Tuning a helical minibinder against a JAB domain-containing protein

The starting design is an 83-residue helical minibinder set against a JAB domain-containing protein from Bacteroidales.

Target sequence: MKKILDKIFNSSAQAAQPKSDEKNYRKRQVGTRDDVDSYLIDEKEPAPTAIIYQSELDYLSRCILDYPDIETGGQLFGFWTNQGVPVVLYVIGPGRHANHQQSFFNQDSDYLMTVGNELLNRYGLCHIGEWHSHHQLGLARPSGHDARTMHNGLIRIPQRRLLLCIGNYRNGRSTINPYNFHENDLHGYADALWQIIEMDSPFRSIADRELNDILIHPITNSPRHGDNRLLQISSVEHESQPEKKIRIPASYWIAQEGNLTVLKSMLQLTRNVTATNDIDAQADESGIVQFHICQKNIDIRFSQNFPSVCPEIYVKGQKIQPDAIWNTPTDNSEIYSSYEIWLSQLFINK

Starting design: MKKVKEIKDSILRKVIKVVVELLILKQYGEPAPKLLFGSPEEAKKELREFIKELEEAKKSADKEEAEELEELIEEIKEIIKKI

The two are predicted to dock like this:
């Protein structure tokens, strides 16, 4: 136990160096403390943000860069604040016996248990969630399977919250974004925004040194970050910053205020109408959103001209022309009702 | 009484959380995210309560266990002085 608490606390003396212009710039950029406050953190809901140290974000990048063409993953350790915000203090990658595939990743359970027990016993670090990459597939969000796995896990564990981080690889760079789950929100999760502490975790060097004999580190030595989803200043344009994560074109309908909520409602309606929960909201390389109905191989795609035009339907990759009338909405408040009427025409006329 | 090791491990996790929250508040500077953390004054109060719980656990600890608890108590006291 010797001096772990003192070593953690003394890290603050080294932190004094980076507190200058960069922290002040991010606070002004994140004038969105009001945005976080407007989400009102509720003990019965997933938190809208997640906190991570730069060293852990860098480590995740190195892990993802090791496996650009197949899935990889690992575990997240830290704690939950009293308001239910996850704080990521230490990350591990895959063990030697992890199963890496193009469409799934299985953990090395022996590696997990061994390292997790040491982290808990030595440092009091709790397991708070997991991460894995969707590599080059461009799926930035959890799949329906990922979400069901998290919800099923919450039924079986005493913890009421889980953090899932989804990684991607594109053009030699990695992204990784947080998704907060709560046992009371069995139908969804929060697209959390990162709050990055631009310093090393107080546990990174200590745990790496003391657990050197059992840890397996990524081969890649340097991180290469893409655009992660960060807490943003809604009134200031900082589009040239590489840490900014909005990749959706401003002209695309989902970028407009309120339309993400409409998309979530449309997704739930689609699950109800098709009588299946196995539907994923996906984005392609251009950021165009679609619903993928996994068992039927049906895609409902929202083109760049949506909602001025109806959604596009593909069956096994072939675009079809449905016999359904699209009532073009006149404003955002009509998009859901237009979709509801259009969707019902497709499934009533079987 | 519960096992002394379980009490020590539970309190250690709570102490680590408080100490890291204090570190994050300092690293963020002002304004710290009030939604996420308490104040340094509240942290001192919590740390003192943890000391009281550890001192109570010492009463049922064997010699080796009591030495481990006293080491943790001393570390917490040093942190309080630095806040």
């Amino acid at each position: 136990m010797k001096k772990i608490l003192d070593k953690i606390f003394n890290s603050s003396a080294q932190a004094a160096q980076p507190k200058s212009d960069e922290k002040n710039y991010r606070k002004r950029q994140v004038g969105t403390r009001d945005d976080v406050d407007s989400y009102l953190i509720d003990e019965k809901e997933p938190a809208p943000t997640a906190i991570i140290y730069q060293s852990e974000l860098d480590y995740l990048s190195r892990c993802i860069l090791d496996y650009p063409d197949i899935e990889t993953g690992g575990q997240l350790f830290g704690f939950w604040t009293n308001q239910g915000v996850p704080v990521v203090l230490y990350v591990i990658g895959p063990g030697r016996h992890a199963n890496h595939q193009q469409s799934f990743f299985n953990q090395d359970s022996d590696y997990l248990m061994t390292v997790g027990n040491e982290l808990l016993n030595r440092y009091g670090l709790c397991h708070i969630g997991e991460w894995h990459s969707h590599h080059q597939l461009g799926l930035a969000r959890p799949s329906g399977h990922d979400a069901r796995t998290m919800h099923n896990g919450l039924i079986r564990i005493p913890q009421r919250r889980l953090l899932l981080c989804i990684g991607n690889y594109r053009n030699g760079r990695s992204t990784i974004n947080p998704y907060n789950f709560h046992e009371n929100d069995l139908h969804g999760y929060a697209d959390a925004l990162w709050q990055i502490i631009e310093m090393d975790s107080p546990f990174r060097s200590i745990a790496d040194r003391e657990l050197n004999d059992i840890l397996i580190h990524p081969i890649t030595n340097s991180p290469r970050h893409g655009d992660n989803r960060l807490l943003q200043i809604s009134s200031v344009e900082h589009e040239s910053q590489p840490e900014k994560k909005i990749r959706i074109p401003a002209s695309y309908w989902i970028a407009q205020e309120g339309n993400l909520t409409v998309l979530k409602s449309m997704l739930q309606l689609t699950r109800n109408v098709t009588a299946t929960n196995d539907i994923d909201a996906q984005a392609d390389e251009s950021g165009i959103v679609q619903f993928h109905i996994c068992q039927k191989n049906i895609d409902i795609r929202f083109s760049q001209n949506f909602p001025s035009v109806c959604p596009e339907i593909y069956v096994k990759g072939q675009k079809i022309q449905p016999d359904a009338i699209w009532n073009t909405p006149t404003d955002n408040s009509e998009i859901y009702s237009s979709y509801e009427i259009w969707l019902s025409q497709l499934f009533i006329n079987k | 009484m519960k096992k002394v090791k379980e009490i020590k491990d539970s309190i250690l996790r709570k102490v680590i959380k408080v100490v890291v929250e204090l570190l994050i508040l300092k690293q963020y500077g002002e304004p710290a995210p009030k939604l996420l953390f308490g104040s340094p004054e509240e942290a001192k109060k919590e740390l003192r309560e943890f000391i009281k719980e550890l001192e109570e656990a010492k009463k049922s600890a064997d010699k080796e266990e009591a030495e481990e608890l006293e080491e943790l108590i001393e570390e917490i006291k040093e942190i309080i002085k630095k806040i």

The binder's first helix supplies most of the interface, lying across target Leu5 and Phe9, in a helix, and Phe79, Leu89 and Ile197, in strands. Its second helix reaches target Ile51 and Val85, and its fourth rests near the target's N-terminus. All structures and effects on binding described here are computational predictions, not measurements. Each candidate is compared with the baseline, the best design so far.

The first candidate, L23F/E75K, is a large predicted setback. In the baseline, binder Leu23 rests on target Ser12 and Pro202, and binder Glu75 hydrogen-bonds to the backbone of target Lys3. The candidate cannot be placed reliably, so either the added bulk or the reversed charge could be responsible.

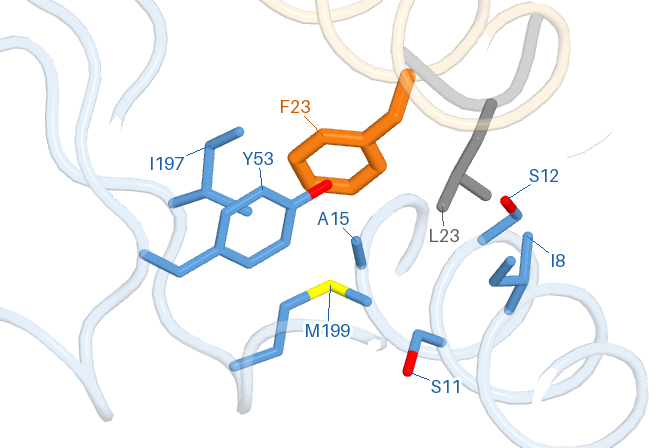
L23F near target Ile8, Ser12 and Met199, with the old side chain gray, the new one orange and target residues blue. These views use one predicted model apiece and draw its polar contacts as dashes; only those that persist from model to model count as bonds in the text.

The affinity of L12F/Q27H is estimated to be far higher than the baseline's. Both sites lie in the first helix. Where Leu12 touched target Met1, Phe12 reaches target Ile4, Arg122, Tyr123 and Gly124. His27 stays against target Ile197 and Met199 but lacks glutamine's hydrogen bond to target Tyr53. The phenyl ring plausibly fills space that leucine left open, although neither substitution is tested alone. Both are carried forward.

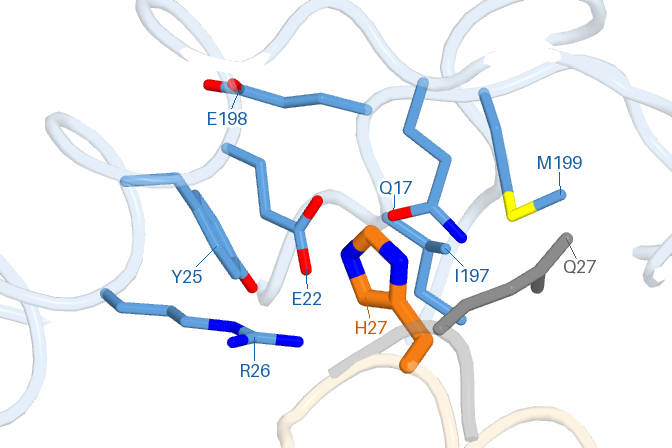
Q27H beside target Ile197, Glu198 and Met199.

P33A/F37V, in the second helix, counts as a predicted winner. Pro33 only grazed target Asp37, and alanine makes no lasting contact. Val37 keeps phenylalanine's contact with target Thr81 but releases Ile51. The binder shifts, its Leu36 settling on target Thr49 and Ile51 and its Tyr28 hydrogen-bonding to the backbone of target Ile196. Smaller side chains may let these neighbours seat better. This becomes the baseline.

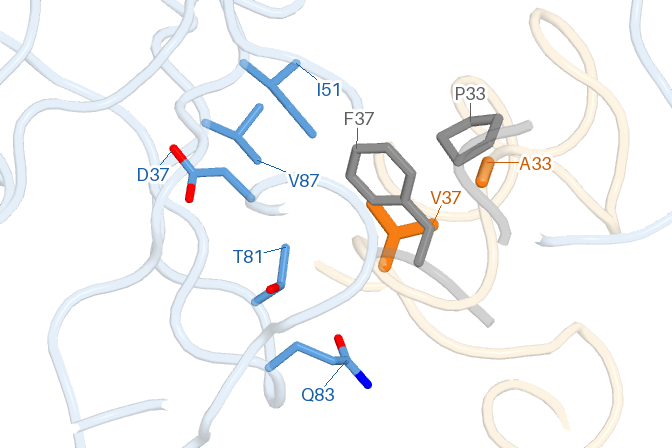
P33A and F37V with target Asp37, Ile51 and Thr81.

For K34L/L36I, the computed result is a setback. Binder position 34 loses only a glancing contact with target Gln83. Leu36 had touched target Thr49, Ile51 and Val85 and made a backbone hydrogen bond to Thr81; in the shifted pose, Ile36 retains only Ile51. Isoleucine branches closer to the backbone and may fit this strand surface less well.

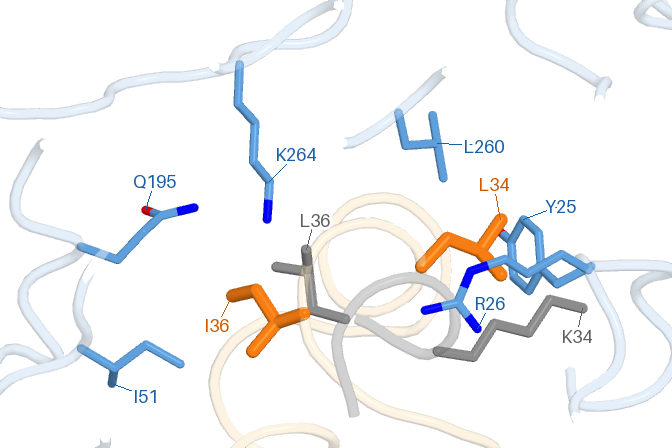
K34L and L36I with target Ile51 and Gln195, the old binder laid onto the new pose.

V37N/A43V is expected to bind far more weakly than the baseline. Asn37 trades valine's packing on target Thr81 for hydrogen bonds to Asn82, while binder position 43, in the third helix, has no stable contact either way. The pose moves, and binder Lys8 and Phe12 leave target Met1. New hydrogen bonds may not repay lost packing, since polar groups must shed water to form them.

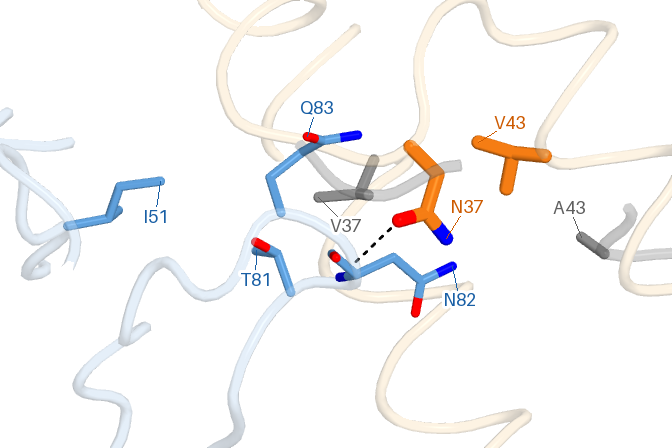
V37N and A43V with target Thr81, Asn82 and Gln83.

Y28D/V37Y is a loser in predicted binding. Tyr28 lay against target Gln195, Ile197 and Ile233 and bonded to the Ile196 backbone, whereas Asp28 offers only a hydrogen bond to Gln195. Tyr37 exchanges packing on target Thr81 for a backbone hydrogen bond to Gln83, and binder Leu36 slips off target Thr49 and Ile51. Again, polar contacts seem a poor replacement for packing.

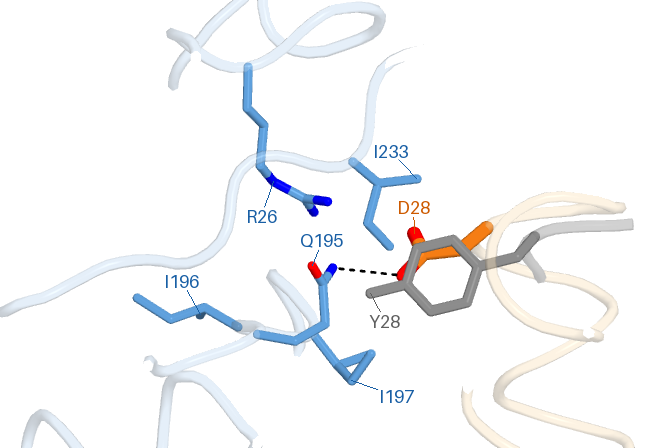
Y28D beside target Gln195, Ile196 and Ile197.

The prediction for I16Y/E21L is a large setback. In the baseline, these first-helix residues touch target Leu5 and Phe79, respectively. Tyrosine may crowd the interface, but the candidate has no dependable pose from which to read a cause.

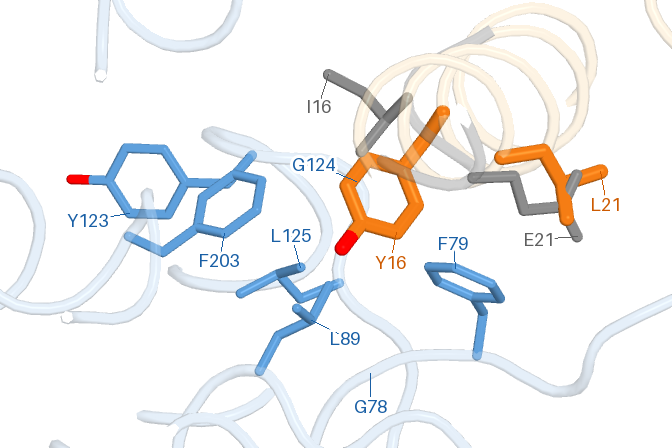
I16Y and E21L near target Phe79, Tyr123 and Phe203, the variant laid onto the earlier design's pose.

The estimated affinity of R13E/E75R falls far below the baseline's. Arg13 lay along target Leu120 and Gly124, and the shorter glutamate finds no steady partner. Glu75 touched target Lys2 and Leu5 and bonded to the Lys2 backbone; Arg75 instead meets target Tyr39 in a different pose. As with E75K, a positive charge may be unwelcome beside the target's lysine-bearing N-terminus.

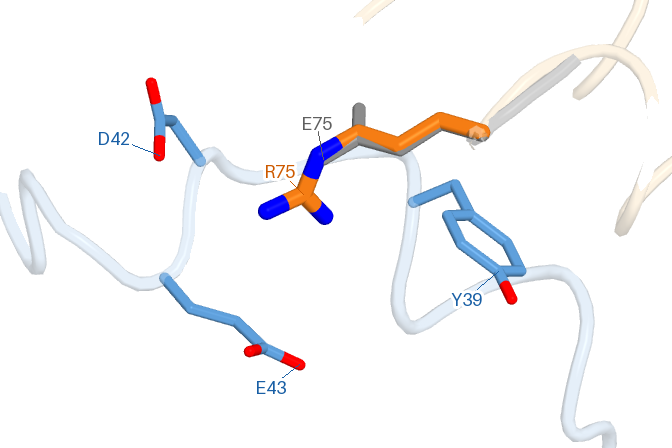
E75R with target Tyr39, Asp42 and Glu43, the old binder laid onto the new pose.

Y28F/E42K is best called neutral for predicted binding, and the baseline stands. Phe28 keeps target Gln195 and Ile197 while giving up Ile233 and the hydrogen bond to Ile196. Binder position 42 merely loses a faint contact with target Gln83. This suggests that the ring of Tyr28 matters more than its hydroxyl.

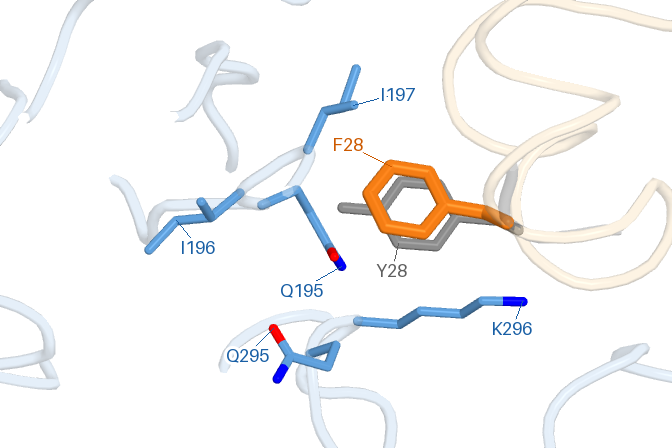
Y28F with target Gln195, Ile196 and Ile197, the old binder laid onto the new pose.

F12V/E46V amounts to a large computed setback. Phe12 spanned target Met1, Leu5, Tyr123 and Gly124, but the small valine reaches only Met1. In the third helix, Val46 cannot make glutamate's hydrogen bond to target Asn82 and touches Tyr39 as the binder shifts. Either loss could contribute.

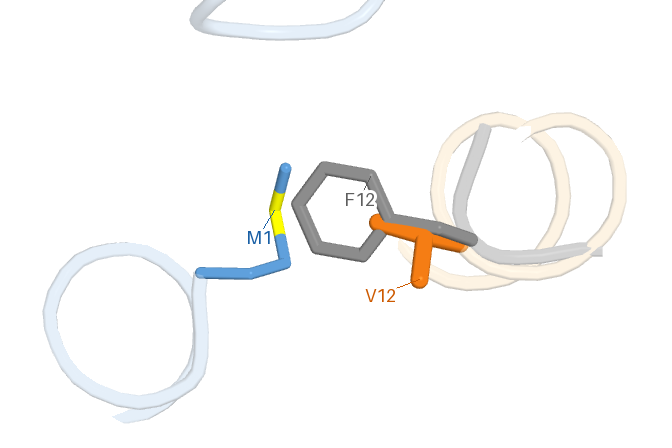
F12V beside target Met1, the old binder laid onto the new pose.

R13Y/Y28H has a lower estimated affinity than the baseline. Tyr13 stays on target Gly124 and hydrogen-bonds to the Leu120 backbone. His28, smaller and more polar than tyrosine, retains only target Ile197, and binder Glu75 now lies near the similarly charged target Asp6. Reduced packing at position 28 is one plausible cost.

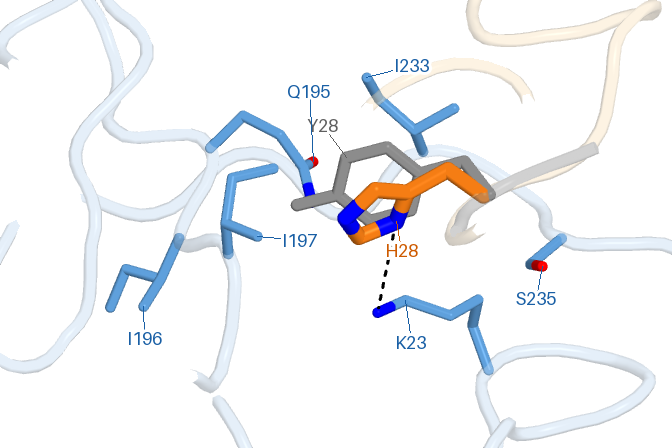
Y28H with target Gln195, Ile197 and Ile233, the old binder laid onto the new pose.

I16F/Y28S loses heavily in predicted binding. Phe16 leaves target Leu5 for Ile8, Tyr123, Leu125 and Phe203, but in the shifted pose binder Phe12 loses target Tyr123 and binder Val15 loses target Leu5. Ser28 scarcely reaches target Gln195 and Ile197. The new ring may displace its neighbours, while serine leaves tyrosine's patch largely uncovered.

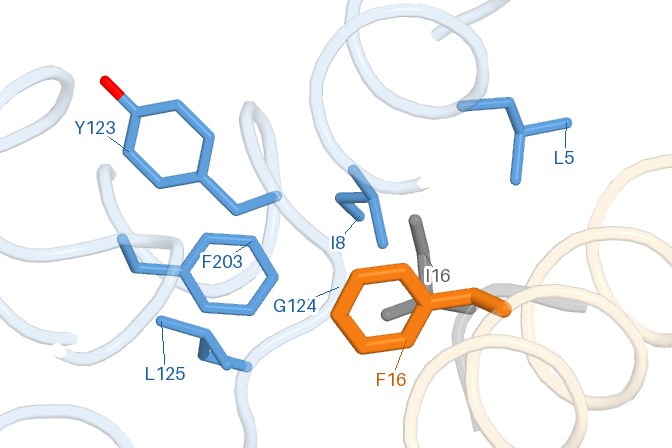
I16F among target Leu5, Ile8, Tyr123 and Phe203.

For I24L/E46Q, the modelled outcome is a setback. Leu24 keeps target Val87 and Ile197 and adds Ile51, yet binder His27 loses target Met199 and binder Tyr28 loses its bond to the target backbone. Gln46 only brushes target Asn82, where glutamate formed a hydrogen bond. These losses apparently outweigh the added packing.

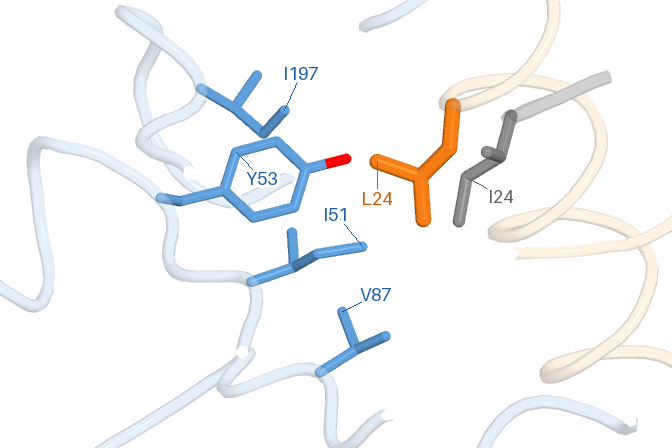
I24L among target Ile51, Tyr53, Val87 and Ile197.

K8V/E21V is expected to bind less tightly than the baseline. The first-helix valines keep their predecessors' partners, target Met1 and Phe79, although the pose shifts. The contacts do not explain the result; valine's low preference for helices may play a part.

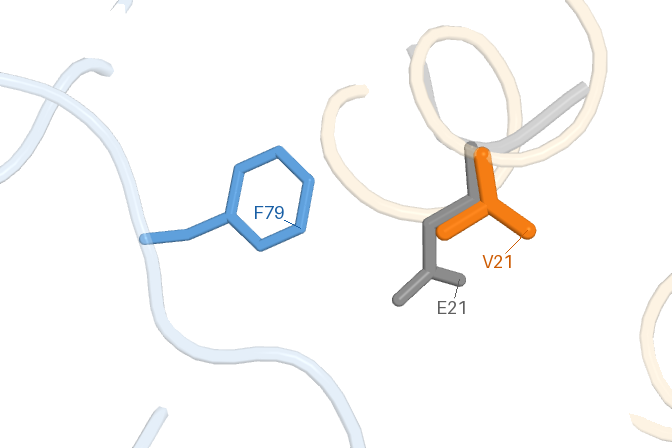
E21V beside target Phe79, the old binder laid onto the new pose.

L25I/L35A comes out a predicted winner and is carried forward. Binder position 25, in the first helix, has no persistent target contact before or after. In the second helix, Leu35 skimmed target Gln83 and Lys245, and alanine skims only Gln83. Such marginal contacts leave the gain unexplained.

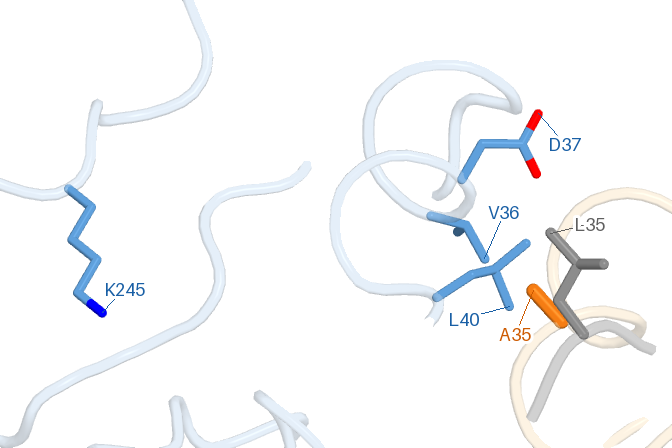
L35A with target Val36, Asp37, Leu40 and Lys245.

The best design therefore combines L12F/Q27H, P33A/F37V and L25I/L35A. It has a confidently modelled interface and is predicted to bind far better than the start.

Final design: MKKVKEIKDSIFRKVIKVVVELLIIKHYGEPAAKALVGSPEEAKKELREFIKELEEAKKSADKEEAEELEELIEEIKEIIKKI

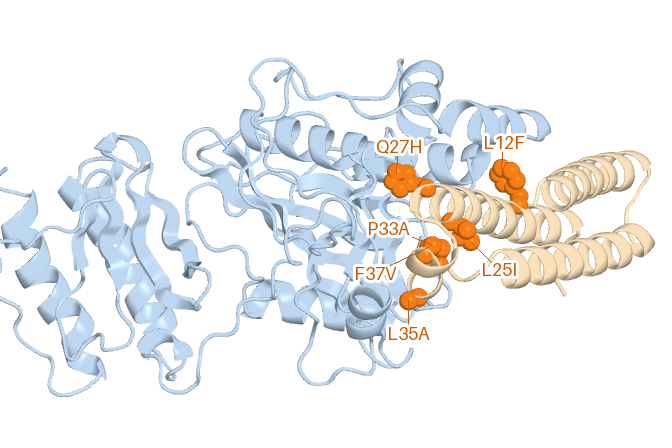
The final complex, with the target pale blue, the binder pale orange and side chains that differ from the start as orange spheres.

For this target, the predictions favor a largely hydrophobic first-helix face with an aromatic ring toward each end: Phe12 against target Met1, Leu5, Tyr123 and Gly124, and tyrosine or phenylalanine at 28 against target Gln195 and Ile197. Between them, binder Ile16, Val20 and Ile24 supply aliphatic packing, while the long side chains of binder Arg13, Lys17 and Glu21 cover target Leu120, Thr81 and Phe79. Elsewhere, the favored binder has Leu36 on target Ile51, a compact Val37 on target Thr81, Glu46 bonded to target Asn82, and Glu75 beside target Lys2.

The predictions disfavor candidates with aromatic bulk at binder position 16, a small residue at 12, a smaller polar one at 28, an aliphatic one at 21, asparagine or tyrosine at 37, or a positive charge at 75. Because substitutions came in pairs, each preference is an inference, but together they favor preserving well-fitted packing over trading it for new hydrogen bonds.